# Nanobody edits against a bacterial CaMKII association-domain protein

The target is a bacterial calcium/calmodulin-dependent protein kinase II association-domain protein.

Target sequence: MSKRPEEILEAWVSAINSGDVDGVLAMYDEGSVLIPTFSNKMINTPALLREYFEKLAARERLSVSLHRKKVIVQHIRGEVYSMSGLYCWQFDVDDELLSFEARFSYVVDMALPAPILHHHSSQIPRML

Starting nanobody, numbered sequentially along the chain: QVQLVESGGGLVQPGGSLRLSCAASRSISTSAAWGWYRQAPGKERESVASHFGNGTTIYADSVKGRFTISRDNAKNTVYLQMNSLKPEDTAVYYCTTLDLENPGLSWGQGTQVTVSS

A model of the two together, with the target as the first chain:
């Protein structure tokens, strides 16, 4: 059953790609914290979470693609797991489809109906 | 707190089917998560199926292809269709929901499913 955490990540990607904001929000626990790629704010309330994902879903040709071979799943304790990896965001900016690679981490508790406890997403740093 | 009432459990032979229902006492947001869980005697409670938003679903590997979760928002009800039942499916089945618009995790009292010849 250790593959169940990856099901949350795949469902999250699918909900994003279908514009299903209600589906995305349903995966986040009431006490969840999101550190999002496309905002400078920490998202720690349901209202902020809805606002962020509604704005994101309104972008033209929005998609996210998962680098599945780079996903690392760690079993923490009980039904709590972390998932780390890379995904690529795409959407239109001034009628041009742009790509934004980002690093992510999720902490999930698979015993909860809304399993995402923490989600950090940040752009890959520019060349140093 | 929302009240949840499970129903539809019973005794069934292997290979049989049952349909479980879980009704909420009030309106539940379309962004709420719903889940079915089960607990067999002497075992930890385990997640069986989850339903998010407009149709995103996740299943435990042990029930994939046999169980289907669905929701009826107008009736504030979630269902679990259980087909091709096995003795290993014997447990008390619980539903739960988390509604961010009205926070607080809620559990029902459970309904017994027994799969036995």
């Amino acid at each position: 059953m250790s593959k169940r955490p990856e099901e949350i990540l795949e469902a999250w990607v699918s909900a994003i790609n279908s514009g299903d904001v209600d589906g995305v929000l349903a995966m986040y626990d009431e006490g969840s914290v999101l550190i999002p790629t496309f905002s400078n704010k920490m998202i720690n309330t349901p209202a902020l979470l809805r606002e962020y994902f509604e704005k994101l879903a309104a972008r033209e040709r929005l998609s996210v693609s998962l680098h599945r071979k780079k996903v690392i799943v760690q079993h923490i304790r009980g039904e709590v797991y972390s998932m780390s990896g890379l995904y690529c965001w795409q959407f239109d900016v001034d009628d041009e489809l742009l790509s934004f690679e980002a690093r992510f981490s999720y902490v999930v508790d698979m015993a909860l109906p809304a399993p995402i406890l923490h989600h950090h997403s940040s752009q890959i740093p520019r060349m140093l | 707190q929302v009240q949840l009432v499970e129903s539809g459990g019973g005794l069934v032979q292997p290979g049989g089917s049952l349909r479980l229902s879980c009704a909420a006492s009030r309106s539940i947001s379309t962004s709420a998560a719903w889940g079915w869980y089960r607990q067999a005697p002497g075992k930890e409670r385990e997640s069986v199926a989850s339903h998010f938003g407009n149709g995103t679903t996740i299943y435990a590997d042990s029930v994939k292809g046999r169980f289907t979760i669905s929701r009826d928002n107008a009736k504030n009800t979630v269902y679990l269709q259980m087909n091709s039942l096995k003795p290993e499916d014997t447990a008390v089945y619980y539903c739960t929901t988390l509604d961010l618009e009205n926070p607080g995790l809620s559990w029902g009292q459970g309904t017994q499913v027994t799969v036995s010849s």

All structures and binding effects described here are inferred by computation, and none has been observed experimentally.

## 1. P103V

P103V, in the binder's CDR3, underperforms badly in silico against the starting design, which is the initial reference. Pro103 rests against target Glu30, whereas the valine mutant cannot be placed reliably on the target. Valine removes proline's ring and adds a branch next to the backbone, which may change the loop's preferred shape.

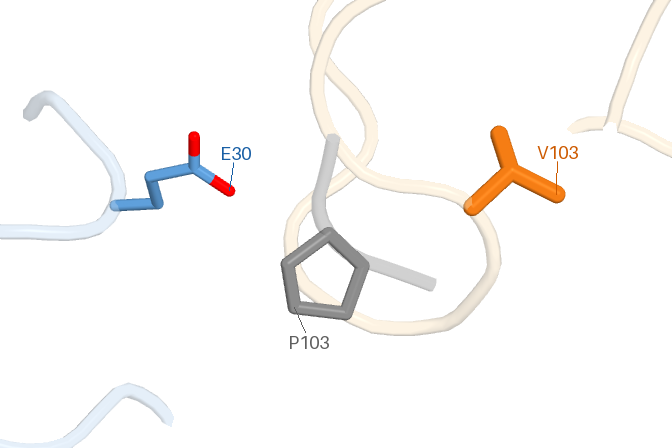
P103V overlaid on the earlier design's pose near target Glu30, with the old side chain gray, the new one orange and target residues blue. Dashes in these pictures mark polar contacts in a single prediction; the text goes by what most predictions agree on, which may be fewer bonds.

## 2. L98V

The predicted effect of L98V, also in CDR3, is strongly negative. Binder Leu98 lies against target Asp29 and Glu30, and with valine the binding mode becomes uncertain. Both side chains are hydrophobic, so the difference presumably lies in shape, as valine is shorter and branches earlier.

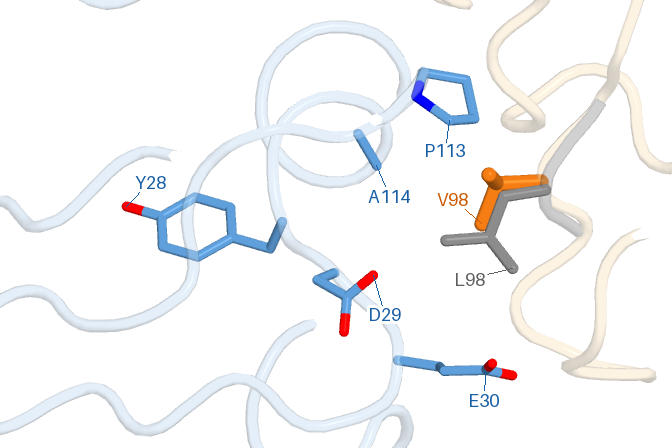
L98V overlaid on the earlier design's pose, among target Asp29, Glu30 and Pro113.

## 3. T56G

T56G in CDR2 comes out far behind in the prediction. Binder Thr56 touches Ala11 on a target helix, while the glycine mutant settles into no dependable pose. Glycine has no side chain to cover that nonpolar spot and also loosens the backbone, and either could contribute.

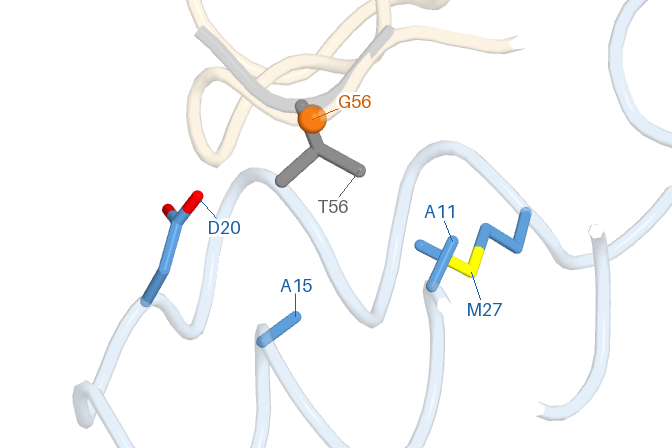
T56G overlaid on the earlier design's pose, facing target Ala11, Ala15 and Met27.

## 4. T56I and L98A

Together, T56I in CDR2 and L98A in CDR3 make a much better predicted binder, which becomes the reference. Binder Ile56 keeps threonine's contact with target Ala11 and extends to Ala15 and Met27. Ala98 gives up leucine's contacts with target Asp29 and Glu30 and meets Pro113 instead. Binder Ser31 also gains a backbone-to-backbone hydrogen bond with target Ala26.

Both new side chains are nonpolar and meet nonpolar partners, a plausible source of the gain. Alanine may also fit where valine's branch does not. Neither edit is tested alone, so the credit belongs to the pair.

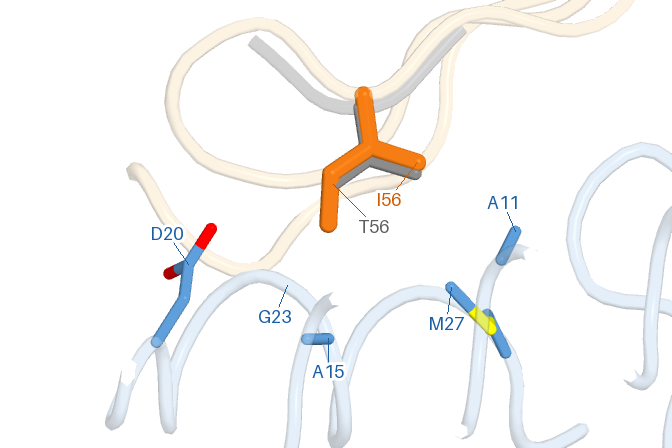
T56I beside target Ala11, Ala15 and Met27.

## 5. P103S

P103S in CDR3 outperforms the reference in silico and takes its place. Binder Pro103 touches target Glu30, but Ser103 has no lasting contact with the target. Elsewhere, binder Glu101 comes to lie against target Arg50, while Ser31 loses its hydrogen bond to Arg50 and Phe52 its contact with target Pro115.

The benefit therefore seems indirect. A small, polar residue may let the loop relax and present Glu101 in a way that neither proline nor branched valine allows.

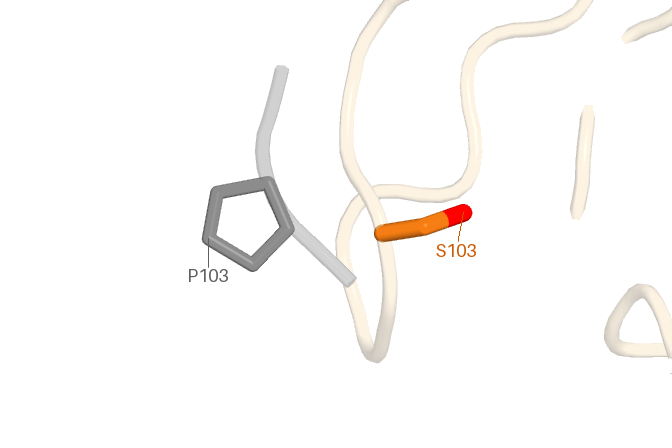
P103S with the old binder overlaid on the new pose, where no target residue is close enough to be drawn.

## 6. E101Y

E101Y in CDR3 is expected to hurt considerably, and the reference stands. Binder Glu101 lies along target Arg50 and forms a salt bridge with it. Tyrosine hydrogen-bonds to Arg50 and touches target Pro46, but has no negative charge. Binder Phe52 regains target Pro115, and Ser31 loses target Leu25. A neutral hydrogen bond appears to be a poor substitute for the charge pair.

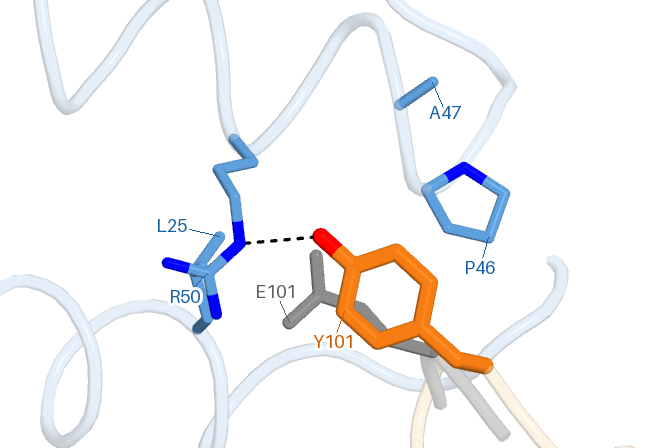
E101Y near target Pro46 and Arg50.

## 7. F52H

With F52H in CDR2, the nanobody is a far poorer predicted binder. Its Phe52 sits on Ala26 and Met27 of a target helix, and the histidine mutant has no well-defined placement. Histidine retains an aromatic ring, but a smaller and more polar one, which probably suits this hydrophobic surface less well.

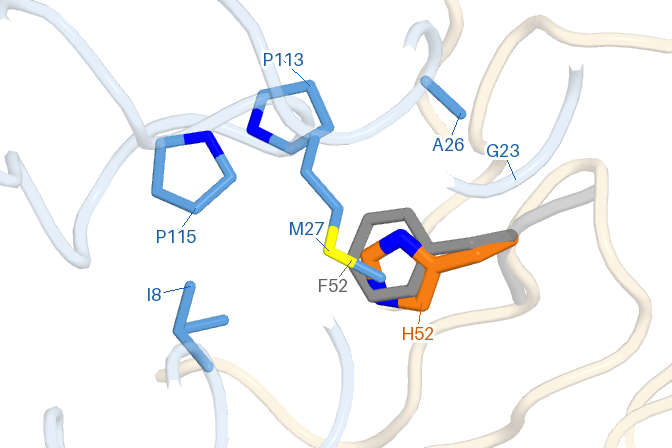
F52H overlaid on the earlier design's pose, near target Ala26, Met27 and Pro115.

## 8. A33K

A33K in CDR1 falls far behind the reference in the prediction. Binder Ala33 nestles against target Ala26, Pro113 and Ala114, where a helix meets a loop. No trustworthy complex emerges with lysine. Its long chain probably lacks room, and these nonpolar neighbors offer no partner for its charge.

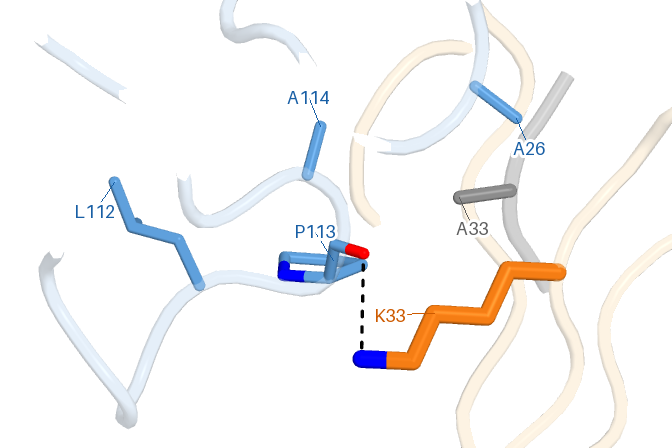
A33K among target Ala26, Pro113 and Ala114.

## 9. A33Y and E101A

Combining A33Y in CDR1 with E101A in CDR3 has a large negative predicted effect. The reference fits Ala33 against target Ala26, Pro113 and Ala114 and pairs Glu101 with target Arg50, whereas the mutant's pose is unresolved. Tyrosine may crowd the first site, and alanine cannot form the salt bridge at the second. This mutant alone does not separate the two effects.

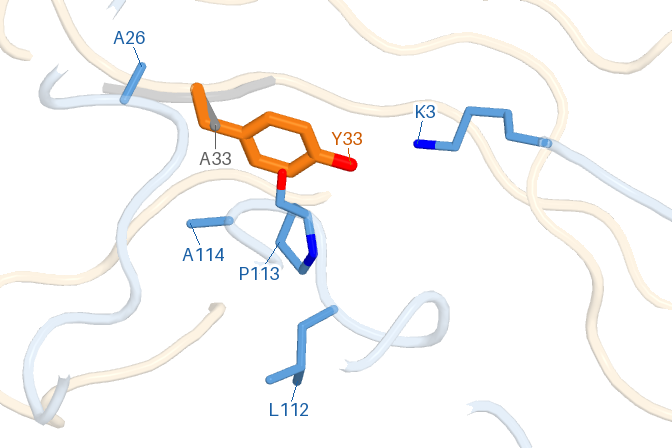
A33Y overlaid on the earlier design's pose, next to target Ala26, Pro113 and Ala114.

## 10. G104R

G104R in CDR3 underperforms by a wide margin in silico. Binder Gly104 only grazes target Glu30, and arginine finds no stable partner despite that nearby acid. Binder Ser103 now touches Glu30 and Phe52 reaches target Pro115, but Ser31 no longer rests on target Leu25, nor Glu101 on Arg50. These shifts suggest that glycine supports a loop shape that arginine disturbs.

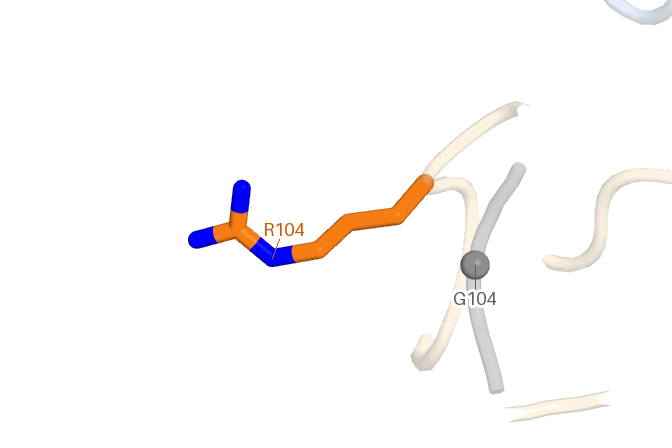
G104R with the old binder overlaid on the new pose, and no target residue near enough to be drawn.

## 11. E101M

E101M in CDR3 gives a poorer predicted binder than the reference. Like glutamate, methionine lies against target Arg50, and it also reaches Pro46, but the salt bridge is gone. Binder Ser31 recovers its hydrogen bond to Arg50 and Phe52 its contact with target Pro115, while Leu100 loses target Leu25.

Methionine costs less than tyrosine, perhaps because a flexible chain is easier to accommodate. Both results suggest that the negative charge matters here.

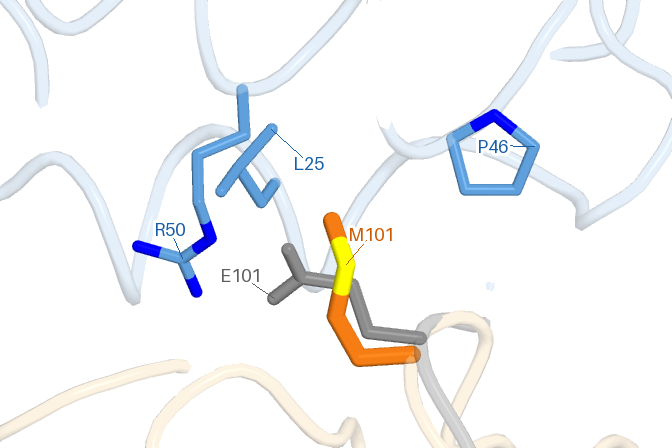
E101M beside target Leu25, Pro46 and Arg50.

## 12. G53I and L105F

The mutant carrying G53I in CDR2 and L105F in CDR3 comes out far behind in the prediction. In the reference, Gly53 skims target Asp20, Asp22, Gly23 and Ala26, and Leu105 leans on target Pro113. The mutant cannot be positioned with confidence. Both edits add bulk, and a glycine so near the target may leave little space for isoleucine, but either edit could be responsible.

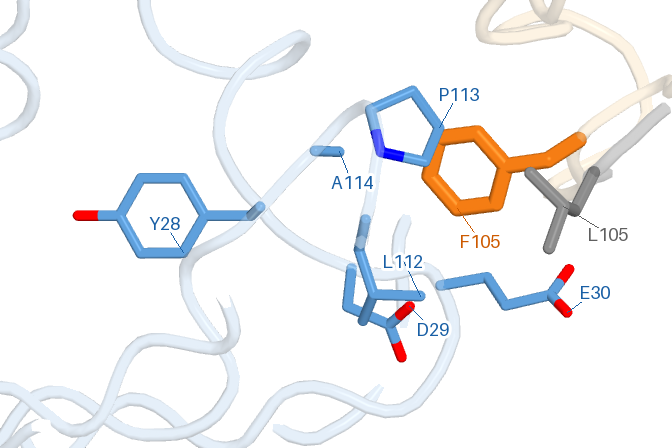
L105F near target Glu30, Leu112 and Pro113.

## 13. S31I

S31I in CDR1 is expected to hurt substantially. Binder Ser31 tucks against target Asp22 and Leu25, while the isoleucine mutant's orientation remains uncertain. Isoleucine might seem a good match for Leu25, but it would also bring a bulky hydrophobic group up to the charged Asp22, where a small polar residue probably fits better.

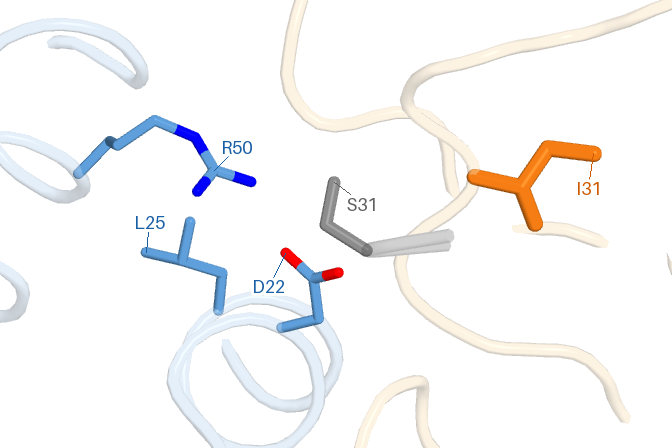
S31I overlaid on the earlier design's pose, by target Asp22, Leu25 and Arg50.

## 14. A33G and L100F

A33G in CDR1 together with L100F in CDR3 yields a much poorer predicted binder. The reference's Ala33 meets target Ala26, Pro113 and Ala114, and its Leu100 meets target Leu25, Glu30 and Pro46. No reliable arrangement is found for the mutant. Glycine may leave a gap and phenylalanine may overfill its site, though their separate contributions are unknown.

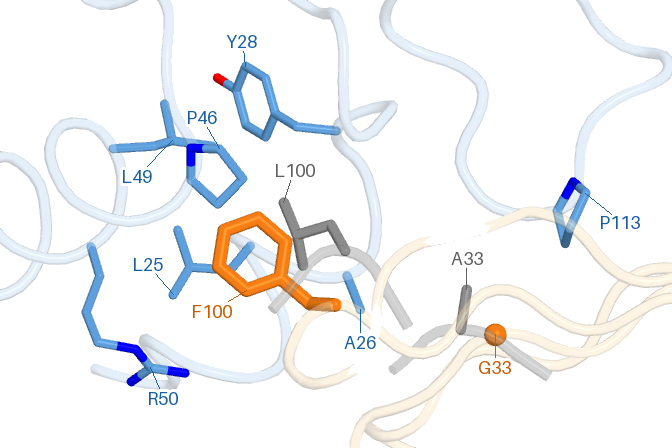
L100F and A33G with target Leu25, Ala26, Pro46 and Pro113.

## 15. S31N and L100T

For S31N in CDR1 paired with L100T in CDR3, the predicted effect is large and negative. Binder Asn31 keeps serine's contact with target Asp22 and makes a backbone-to-backbone hydrogen bond with Ala26, but loses Leu25. Thr100 retains target Glu30 while losing leucine's contacts with Leu25 and Pro46. Elsewhere, binder Ser47 hydrogen-bonds to the backbone of target Lys3, and Phe52 touches target Pro115.

Both edited positions withdraw from Leu25, so lost hydrophobic contact is a plausible cause that the new hydrogen bonds do not offset.

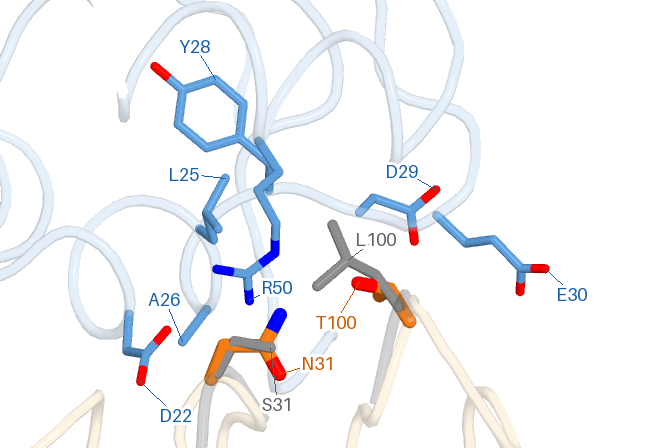
L100T and S31N around target Asp22, Leu25, Ala26 and Glu30.

## 16. N54K

N54K in CDR2 comes out ahead in the prediction and becomes the reference. Binder Asn54 hydrogen-bonds through its backbone to Asp20, in a target loop. Lysine preserves that bond and also lays its side chain against Asp20. The added contact and a positive charge near an acidic residue may both help, although no salt bridge is modelled.

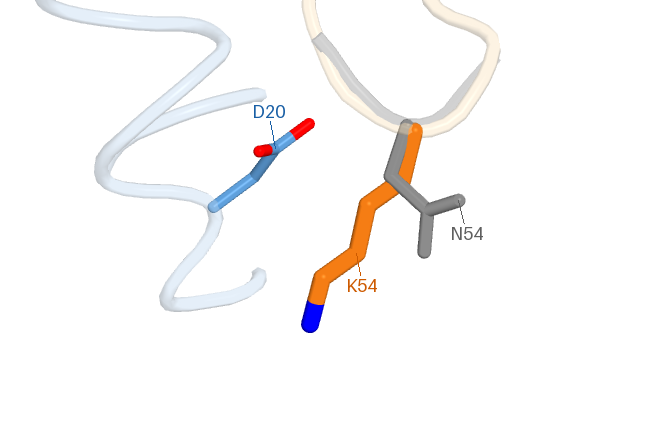
N54K next to target Asp20.

## 17. A33Y

On its own, A33Y in CDR1 underperforms heavily in silico. Alanine's fit against target Ala26, Pro113 and Ala114 gives way to a complex with no clear pose. The binder still has Glu101 this time, so tyrosine alone is enough to cause a large predicted loss, probably because its ring does not fit.

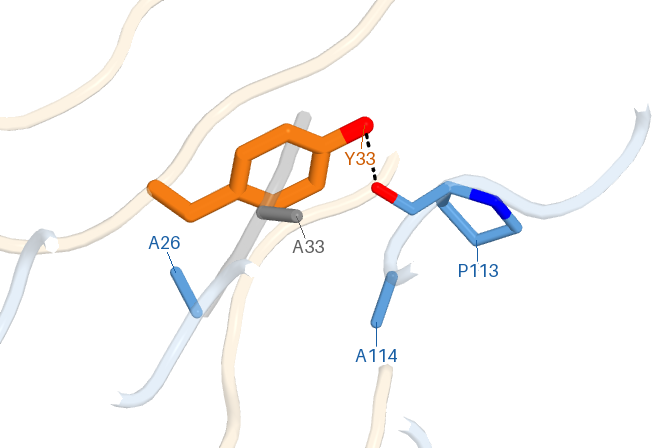
A33Y among target Ala26, Pro113 and Ala114.

## 18. A33I

A33I in CDR1 makes a far poorer predicted binder, and the reference is retained. Isoleucine keeps alanine's contact with target Ala26 and adds Met27, but loses Pro113 and Ala114. Binder Ser31 gains a hydrogen bond to target Asp20, Tyr37 meets target Pro113, and Phe52 meets target Ala11. Meanwhile binder Thr30 loses its hydrogen bond to target Asp22, Ser31 loses Leu25, and Phe52 loses Ala26.

Such widespread change suggests that the extra bulk shifts the whole binder. Together with the lysine and tyrosine results, it points to a size limit at position 33.

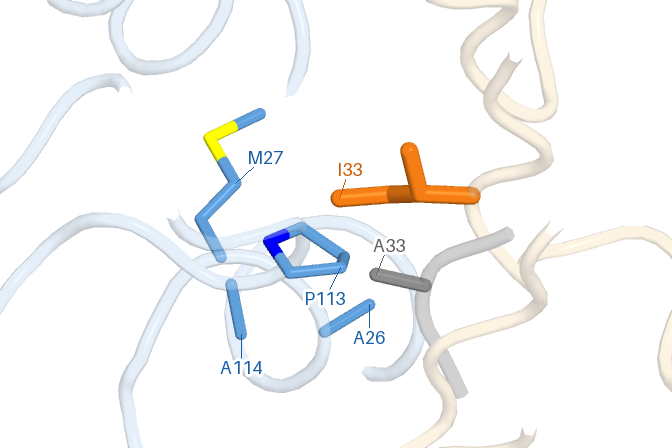
A33I beside target Ala26, Met27, Pro113 and Ala114.

## The resulting design

The best design overall carries N54K, T56I, L98A and P103S. It is a far better predicted binder than the starting nanobody, and its interface is modelled with confidence.

Final sequence: QVQLVESGGGLVQPGGSLRLSCAASRSISTSAAWGWYRQAPGKERESVASHFGKGITIYADSVKGRFTISRDNAKNTVYLQMNSLKPEDTAVYYCTTADLENSGLSWGQGTQVTVSS

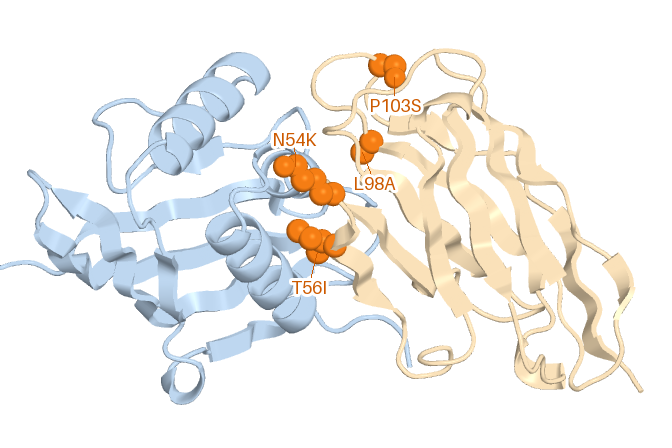
The whole final complex, with the target pale blue, the binder pale orange and side chains that differ from the start as orange spheres.

## What this target wants from a binder

The predictions favor hydrophobic coverage of the target's helices. Binder Phe52 covers Ala26 and Met27, Ile56 spans Ala11, Ala15 and Met27, and Leu100 meets Leu25 and Pro46. Around target Pro113 they favor alanine at binder positions 33 and 98, alongside Thr96 and Leu105. The support for Ile56 and Ala98 comes from their joint introduction.

At the polar sites, the predictions favor an acid at binder position 101 for target Arg50, lysine at 54 beside target Asp20, and a small polar residue at 31 by target Asp22, to which binder Thr30 hydrogen-bonds. Ser103 and Gly104 seem to matter through the shape of CDR3.

The framework also takes part in the modelled interface, though no edit tests it. Binder Tyr37 hydrogen-bonds to the backbone of target Leu112, Ser47 hydrogen-bonds to target Lys3, and Lys64 forms a salt bridge with target Glu7.

The predictions argue against added bulk at binder positions 31, 33 and 104, histidine at 52, glycine at 56, valine at 98 or 103, and trading the charge at 101 for more hydrophobic contact.